The target is nitrogen regulatory protein P-II from Nitrosopumilales, a member of a family of signalling proteins that help cells manage nitrogen. The site combines an acid-rich helix, neighbouring strands and two loops containing serine and glycine. The binder is a 90-residue minibinder that meets it with two helices.

Target sequence: MKKIEAVIQSVREDDVVEALCKMKLGGFSISEGRGCGGSSKDFTNIETVCTVVEDSNVNKVVAAIVEAAHMSTSGDGKIFVSPVENVTDISTKEQGGKYL

Starting binder: SKQEKLLKLAEESQEKKTAEFGNLLVELKRKHPHDKKKRREFQRIFRKLVKAYQKFHKKAKKNGATKKLVKKLEERFLKLLKEAQKVVNN

Computed backbone of the complex, before any changes:
């Protein structure tokens, strides 16, 4: 299992959400923030999209987010992929791979 | 080089334009928090700006970037910003 954290410009949220919803993921979360690091060096309104997927789906999900968020600037954002050791479903109280 | 400077200025300008639209989106959400139609119209307008920047890059790659090409991009931005502001204020 992998956690995907995509930091994107807020103006691209709806395009990213549209792309992810088509993929029938178990779910994803969005948090709002401000970020810096592009060529202009100004703070911008960013959002972090978080989802956990099976290893076999990582490349497909990453590609979909890149396609939806890409603007050809250094400030477009970054996607972080990290391993997830365990998932517990709050509603069922079950631990394991049957998650999002 | 002159080409590298023009391209860097255009990228910095696009990032600033993106930030301006980001601030305007915050205002849209504050004024019209549940208006899906206005949200979609705003997104459509911003997509036009992304497309205009993509056209700029295609032309700059083929024929080199020019001050005229950068000015044309800026004029397109101002028109799109006015459209987006109307969505927020209407």
């Amino acid at each position: 299992m992998k956690k995907i954290e995509a930091v994107i410009q807020s103006v691209r949220e709806d395009d990213v959400v549209e792309a992810l919803c088509k993929m029938k993921l178990g779910g994803f979360s969005i948090s709002e923030g401000r970020g810096c690091g592009g060529s202009s060096k100004d703070f911008t309104n960013i959002e972090t999209v978080c989802t956990v997927v099976e290893d076999s789906n990582v490349n497909k999900v990453v590609a979909a987010i890149v396609e939806a968020a890409h603007m050809s600037t250094s400030g477009d954002g970054k996607i972080f992929v990290s391993p997830v050791e365990n998932v517990t479903d709050i509603s069922t109280k079950e631990q394991g791979g049957k998650y999002l | 080089s002159k080409q590298e400077k023009l391209l860097k200025l255009a990228e910095e300008s696009q990032e600033k334009k993106t930030a301006e639209f980001g601030n305007l989106l915050v205002e849209l959400k504050r004024k019209h928090p549940h208006d899906k139609k206005k949200r979609r119209e705003f997104q459509r307008i911003f997509r036009k700006l992304v497309k205009a920047y993509q056209k700029f890059h295609k032309k700059a790659k083929k024929n080199g970037a020019t001050k005229k090409l950068v000015k044309k991009l800026e004029e397109r931005f101002l028109k799109l910003l006015k459209e987006a502001q109307k969505v927020v204020n209407n």

All structures here are computed, and so is every verdict on whether binding rises, falls or holds; nothing is measured. Each candidate adds substitutions to the reference, the best design so far, and is compared with it. Substitutions are always in the binder.

## Candidate 1: positions 14, 15 and 47

Summary for Q14→K + E15→Q + R47→F: a predicted setback. In the reference, binder E15 hydrogen-bonds to both target loops, including the backbone of S39, S40, S74 and G75. Glutamine hardly reaches them. F47 rests against target R12 but gives up salt bridges to target D15 and E18, while K14 trades a bond to target M71 for one to T73. The lost charged contacts may outweigh the gains.

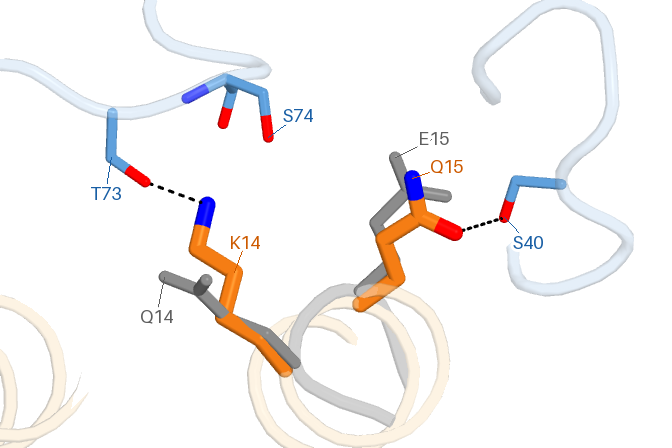
E15→Q and Q14→K near target S40, T73 and S74, with the old binder laid onto the new pose; old side chains are gray, new ones orange and target residues blue. These views use one predicted model apiece and draw its polar contacts as dashes; the text counts only contacts that most of the models share.

## Candidate 2: positions 23, 39 and 42

In silico, N23→Y + R39→Y + F42→V should lower affinity for the target. Binder R39, on the second helix, pairs with target E13 and D14, which an uncharged tyrosine cannot do. Y23 drops the hydrogen bond to target N45, and V42 loses a faint touch on target V11. Binder K29 also lets go of target E47, so weaker charge pairing is a plausible cause.

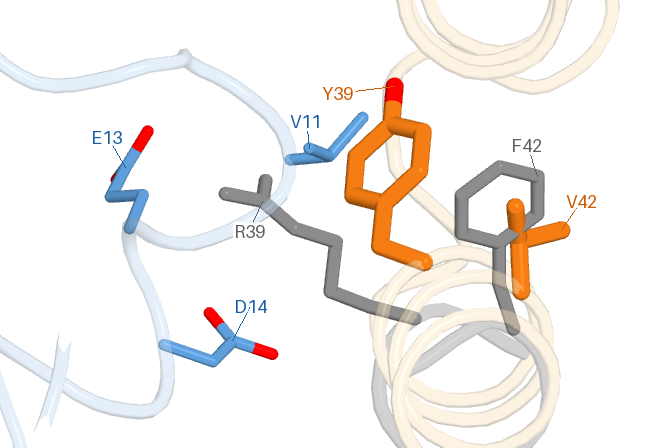
R39→Y and F42→V with target V11, E13 and D14.

## Candidate 3: positions 16, 29 and 43

The K16→N + K29→I + Q43→N variant is predicted to lose much of its affinity, and the model cannot place it reliably. In the reference, binder K29 on the first helix forms salt bridges with target E13, E32 and E47. Isoleucine offers that acidic cluster no charge, making it a likely suspect. However, K16's contact with target S40 and Q43's with D14 and D15 are also at stake.

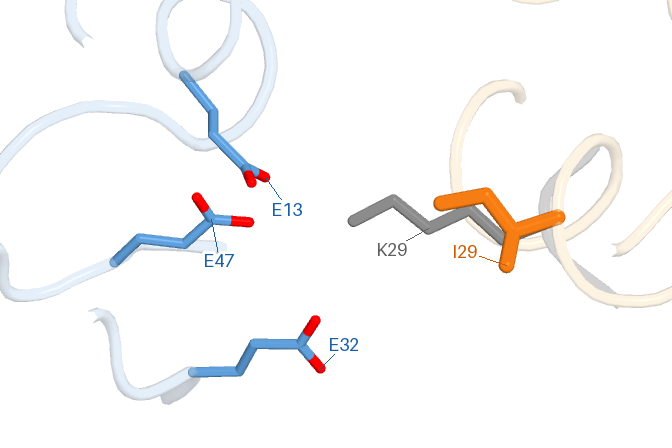
K29→I laid onto the earlier pose, with target E13, E32 and E47.

## Candidate 4: positions 11, 39 and 47

Probably, by the model's estimate, E11→A + R39→A + R47→E leaves the binder holding the target far less tightly. No dependable pose emerges. Alanine cannot make binder E11's hydrogen bonds to target S39 and S74, or R39's salt bridges. Reversing the charge at 47 would also set an acid beside target D15 and E18, inviting repulsion.

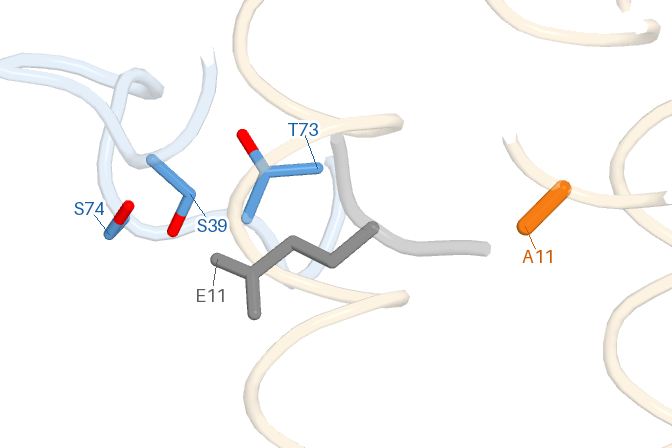
E11→A laid onto the earlier pose, with target S39, T73 and S74.

## Candidate 5: positions 15, 25 and 43

The E15→Y + L25→H + Q43→Y variant is predicted to bind about equally well. Y15 replaces the glutamate's network with packing on target S40, T44 and G75 and a bond to the D42 backbone. H25 adds a hydrogen bond to target S10, and Y43 lies against V11 and D14. New packing seems to offset the lost polar contacts, and the reference stays.

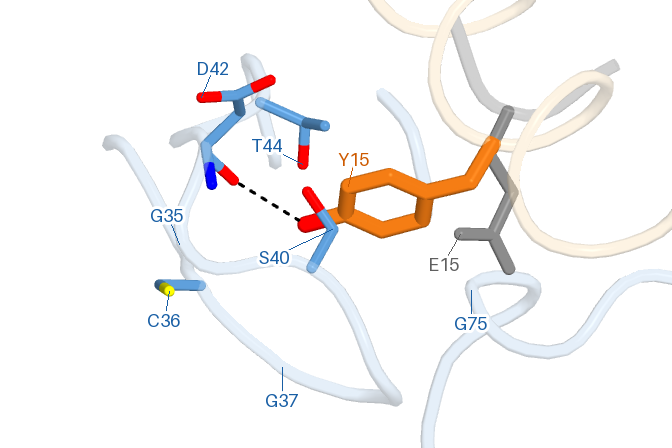
E15→Y with target G35, C36, G37, S40, D42, T44 and G75.

## Candidate 6: positions 15, 39 and 53

Binding is modelled for E15→K + R39→K + Y53→K, which neither helps nor hurts. K15 retains only contact with target T73 and a bond to S74. K39 preserves the salt bridges to target E13 and D14, suggesting that either basic residue can serve. K53 turns a marginal contact into hydrogen bonds with target S72 and T73, perhaps compensating for position 15. Nothing is carried forward.

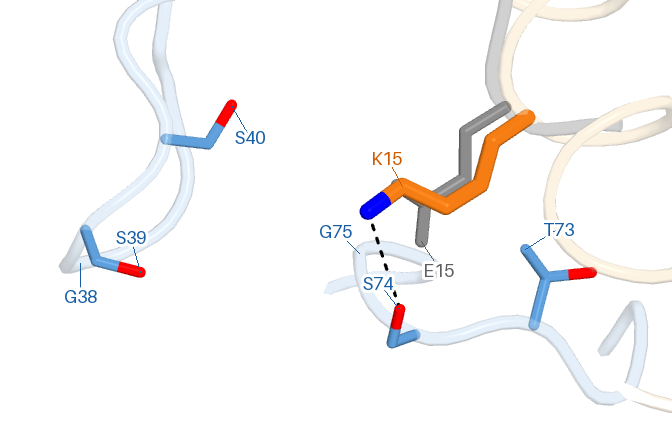
E15→K with target G38, S39, S40, T73, S74 and G75.

## Candidate 7: positions 11, 12 and 43

Summary for E11→L + E12→V + Q43→M: a large predicted setback, with no reliable placement on the target. In the reference, binder E11 bonds to target S39 and S74, E12 rests on S39, and Q43 bonds to D15. The replacements are all hydrophobic, and may cover polar groups without giving them hydrogen-bond partners.

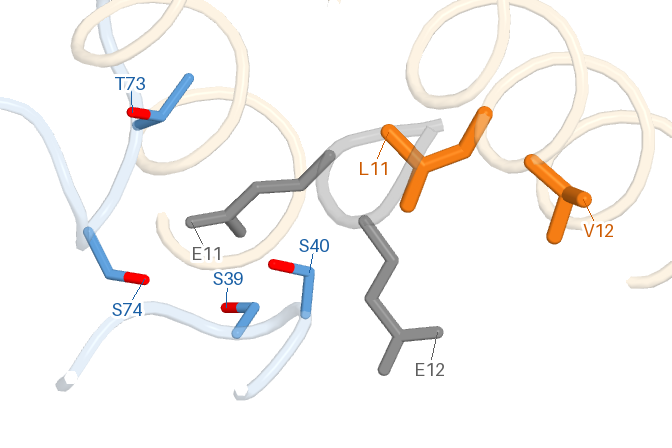
E11→L and E12→V laid onto the earlier pose, with target S39, S40, T73 and S74.

## Candidate 8: positions 15, 42 and 46

In silico, E15→Q + F42→G + F46→Y should sharply lower affinity, and the pose becomes uncertain. Binder F46 normally sits against target V11, R12 and M71, a largely nonpolar contact that may not accommodate an added hydroxyl. Glycine at 42 removes a neighbouring ring and tends to weaken helices. With E15's loop bonds also disturbed, the blame cannot be divided.

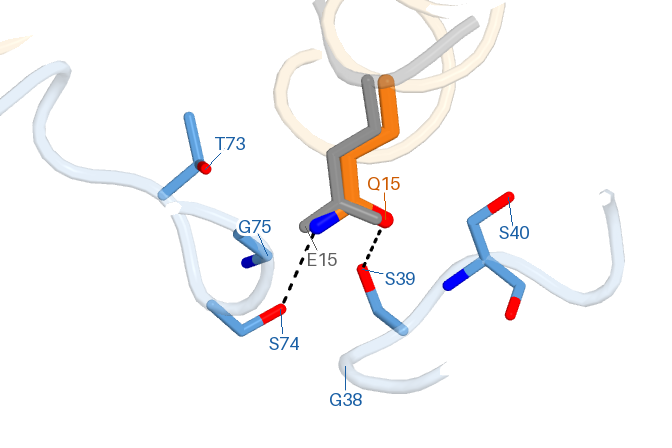
E15→Q with target G38, S39, S40, T73, S74 and G75.

## Candidate 9: positions 11, 15 and 29

The E11→M + E15→K + K29→G variant loses a great deal of predicted affinity. M11 and K15 only graze target S72 and S74, where the glutamates made hydrogen bonds, and G29 abandons the acidic cluster. K15 also appears in the neutral candidate 6, so the other substitutions, or the absence of K53, probably matter here.

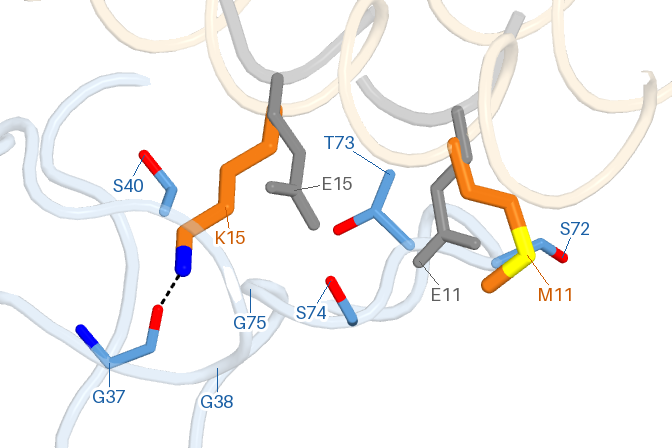
E15→K and E11→M with target G37, G38, S40, S72, T73, S74 and G75.

## Candidate 10: positions 11, 18 and 43

Probably, going by the prediction, E11→Q + T18→I + Q43→R leaves the binder holding the target more tightly. R43 replaces a neutral hydrogen bond with salt bridges to target D15 and E18. I18 keeps threonine's contact with target Q9 and extends to M71, a natural partner for a hydrophobic side chain. Q11 still bonds to target S39 and S74, though it loses packing and a backbone bond. No substitution is isolated, and all three enter the new reference.

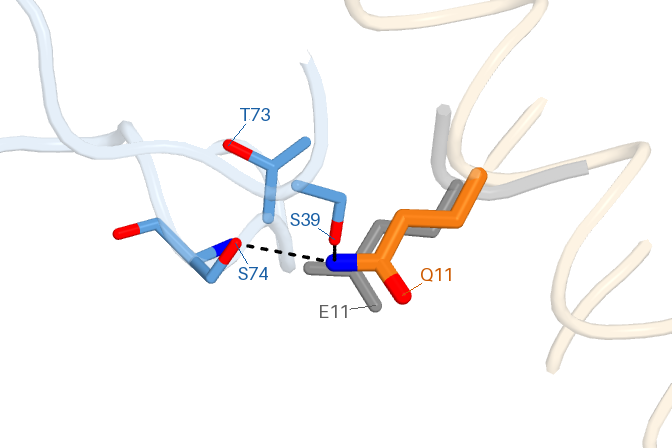
E11→Q with target S39, T73 and S74.

## Candidate 11: positions 15, 25 and 29

The E15→L + L25→Y + K29→E variant is expected to bind far worse. Leucine cannot form E15's hydrogen bonds and merely skims the target's T73–G75 stretch. E29 brings negative charge toward the target acids that lysine paired with, and makes no lasting contact. Y25 gains packing on target S10 and a bond to E13, apparently too little to compensate.

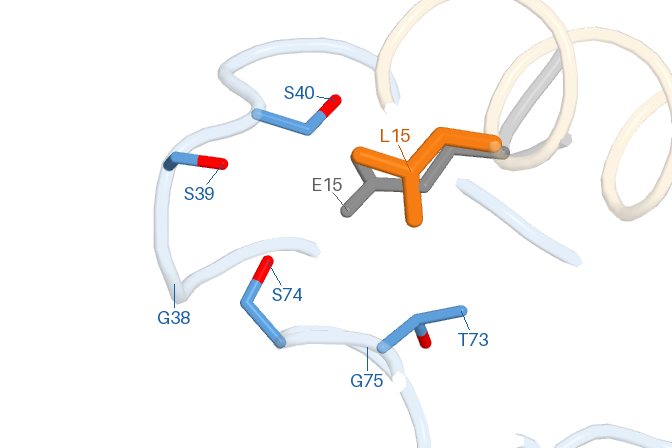
E15→L with target G38, S39, S40, T73, S74 and G75.

## Candidate 12: positions 19, 22 and 26

Binding is modelled for A19→G + G22→E + V26→S, which hurts it severely and leaves no trustworthy pose. These first-helix residues face target N45, and binder G22 bonds to it through the backbone. Such a close approach may leave no room for glutamate, while glycine and serine could loosen the helix. The light original contacts alone do not explain so large a drop.

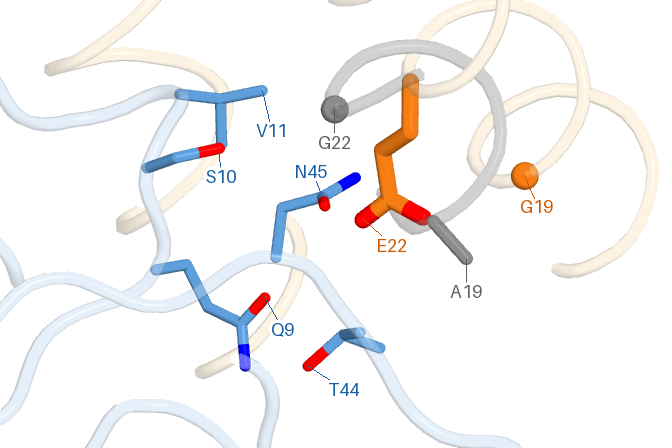
G22→E and A19→G laid onto the earlier pose, with target Q9, S10, V11, T44 and N45.

## Candidate 13: positions 11, 14 and 57

Summary for Q11→E + Q14→M + H57→Y: a predicted improvement. Restoring E11 recovers packing on target S39 and the bond to the S74 backbone, consistent with a carboxylate suiting these loops. M14 only brushes target T73, and Y57 has no stable target contact, so the interface does not reveal what they contribute. Elsewhere, binder Q54 gains a bond to target S72 while G22 loses its bond to N45. This candidate becomes the reference.

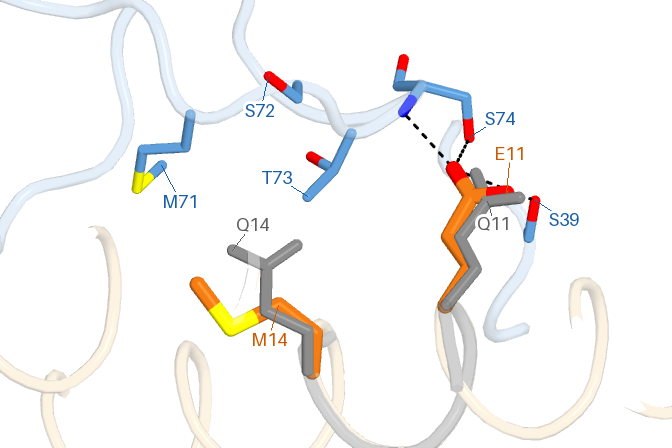
Q11→E and Q14→M with target S39, M71, S72, T73 and S74.

## Candidate 14: positions 18, 43 and 54

In silico, I18→V + R43→N + Q54→K should not alter affinity appreciably. V18 keeps contact with target Q9 and M71. N43 exchanges salt bridges for a hydrogen bond to target D15, while K54 moves from target S72 to pack on H70 and M71 and bond to the H70 backbone. Gains and losses may cancel, and the reference stands.

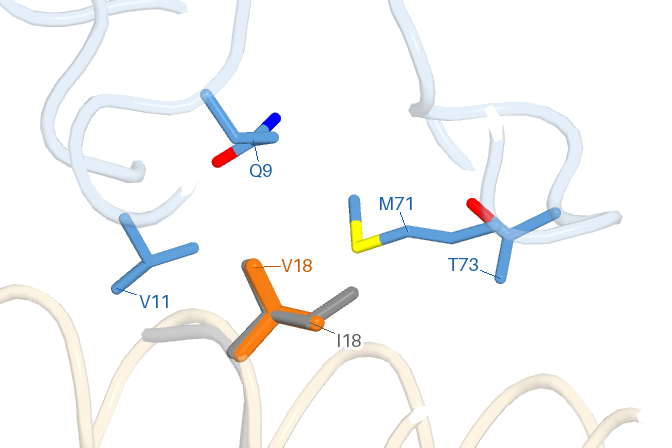
I18→V with target Q9, V11, M71 and T73.

## Candidate 15: positions 12, 47 and 53

The E12→N + R47→N + Y53→T variant is predicted to suffer a large loss of affinity, with no convincing pose. Asparagine cannot reproduce binder R47's salt bridges to target D15 and E18, and threonine is probably too short to cover target S72 and T73 as Y53 does. Binder E12 has only a slight contact with target S39, so it is a less obvious cause.

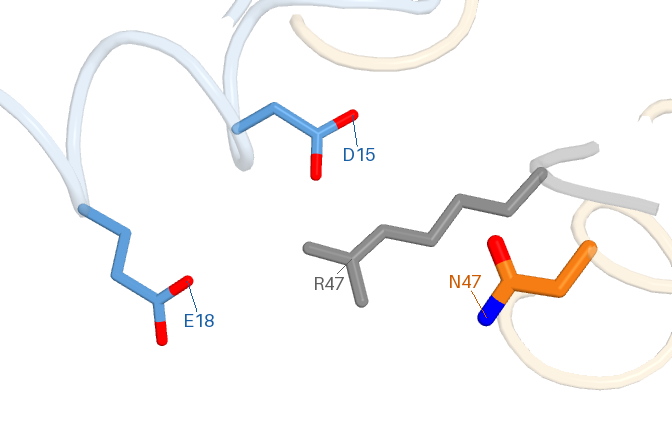
R47→N laid onto the earlier pose, with target D15 and E18.

## Candidate 16: positions 12, 50 and 54

Probably, according to the model, E12→L + V50→I + Q54→M leaves binding about as tight as before. L12 settles against target S39 and S40, and I50 adds target R12 to valine's contact with M71. M54 swaps a hydrogen bond to target S72 for packing along H70, M71 and S72. More contact brings no clear benefit here, so the reference is unchanged.

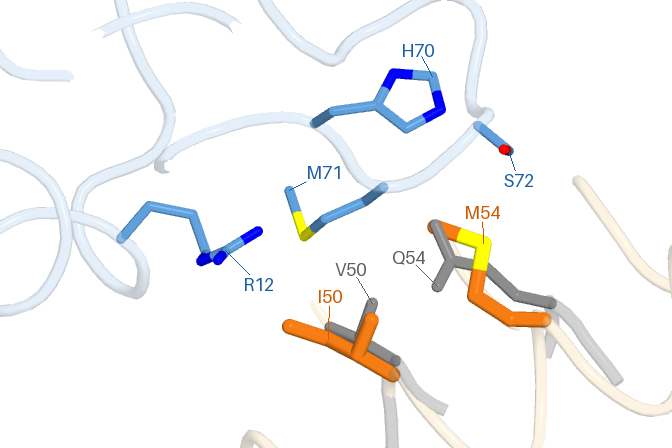
Q54→M and V50→I with target R12, H70, M71 and S72.

## Candidate 17: positions 11, 43 and 54

The E11→K + R43→L + Q54→E variant is predicted to bind worse. K11 loses the glutamate's bonds to target S39 and S74. L43 packs on target V11 and D14 but cannot pair with D15 and E18, and E54 loses the bond to target S72. Each substitution removes a polar contact, which plausibly outweighs the new packing.

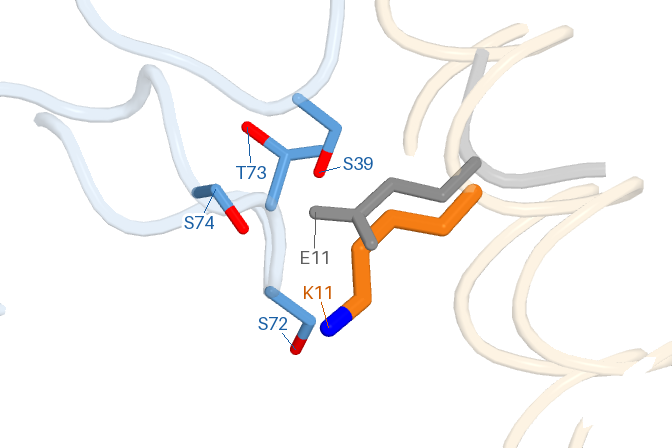
E11→K with target S39, S72, T73 and S74.

## Candidate 18: positions 15, 23 and 46

Binding is modelled for E15→N + N23→Y + F46→L, which hurts it greatly; the binder finds no secure position. Asparagine is shorter than E15 and uncharged, so it may fail to span the target loops. Y23 puts the bond to target N45 at risk, and L46 offers less surface to target V11, R12 and M71.

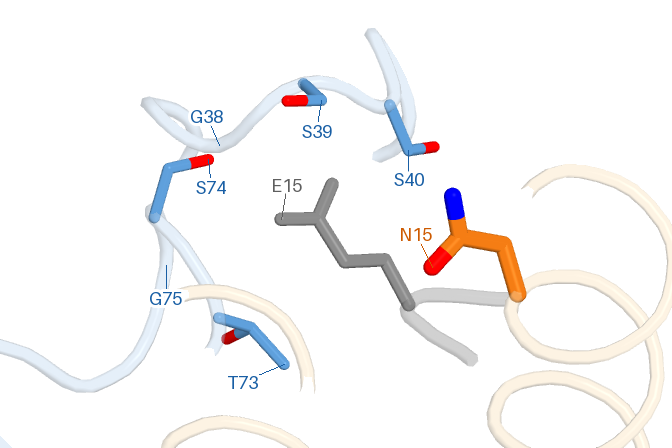
E15→N laid onto the earlier pose, with target G38, S39, S40, T73, S74 and G75.

## Candidate 19: positions 15, 29 and 46

Summary for E15→L + K29→Y + F46→R: a major predicted setback, with the pose unresolved. Leucine removes the hydrogen-bonding group at 15, and tyrosine removes the charge facing target E13, E32 and E47. R46 would place a positive charge near target R12, where a nonpolar ring used to sit. Any of these could contribute.

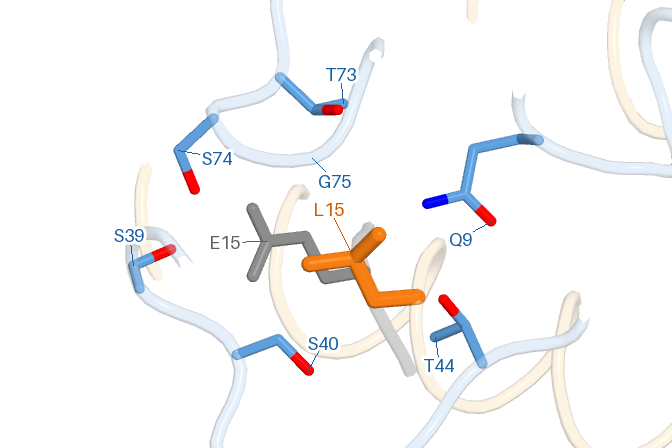
E15→L with target Q9, S39, S40, T44, T73, S74 and G75.

## What the target wants

The best design is candidate 13, with a confidently modelled interface and far better predicted binding than the start. It carries Q14→M + T18→I + Q43→R + H57→Y, with E11 restored.

Final binder: SKQEKLLKLAEESMEKKIAEFGNLLVELKRKHPHDKKKRREFRRIFRKLVKAYQKFYKKAKKNGATKKLVKKLEERFLKLLKEAQKVVNN

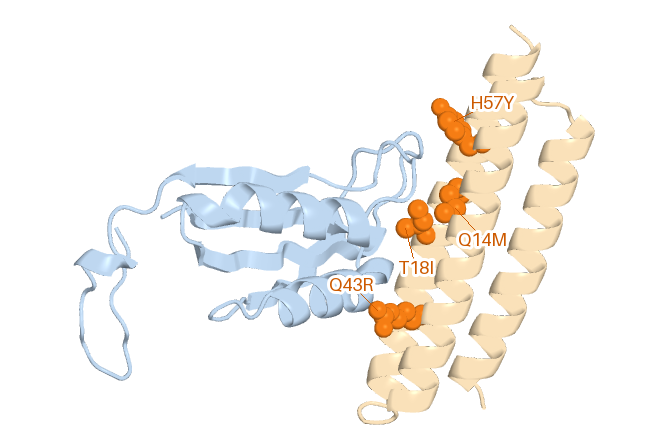
The final complex, target pale blue and binder pale orange, with side chains that differ from the start shown as orange spheres.

Because substitutions always come in groups, the preferences at single positions are inferences. The predictions favor positive charge opposite the target's acids: binder K29 for target E13, E32 and E47, R39 for E13 and D14, and R43 and R47 for D15 and E18. Every candidate that replaces K29 or R47 fares worse. Lysine appears acceptable at 39, and asparagine can be tolerated at 43.

At the target's S39 and S74 loops, the predictions favor hydrogen-bonding glutamates at binder positions 11 and 15. Glutamine is workable at 11, and tyrosine or lysine at 15 breaks even only alongside new contacts elsewhere.

Around target M71, they favor hydrophobic side chains: isoleucine or valine at binder 18 and 50, and phenylalanine at 46, although F46 is only ever replaced together with E15. Binder N23 bonds to target N45, while Y53 and the more flexible choice at 54 cover the S72 loop.

The changes to avoid, on these predictions, are acidic or uncharged residues at 29 and 47, aliphatic residues at 11 and 15, and possibly bulk at 22, where the first helix runs close to the target.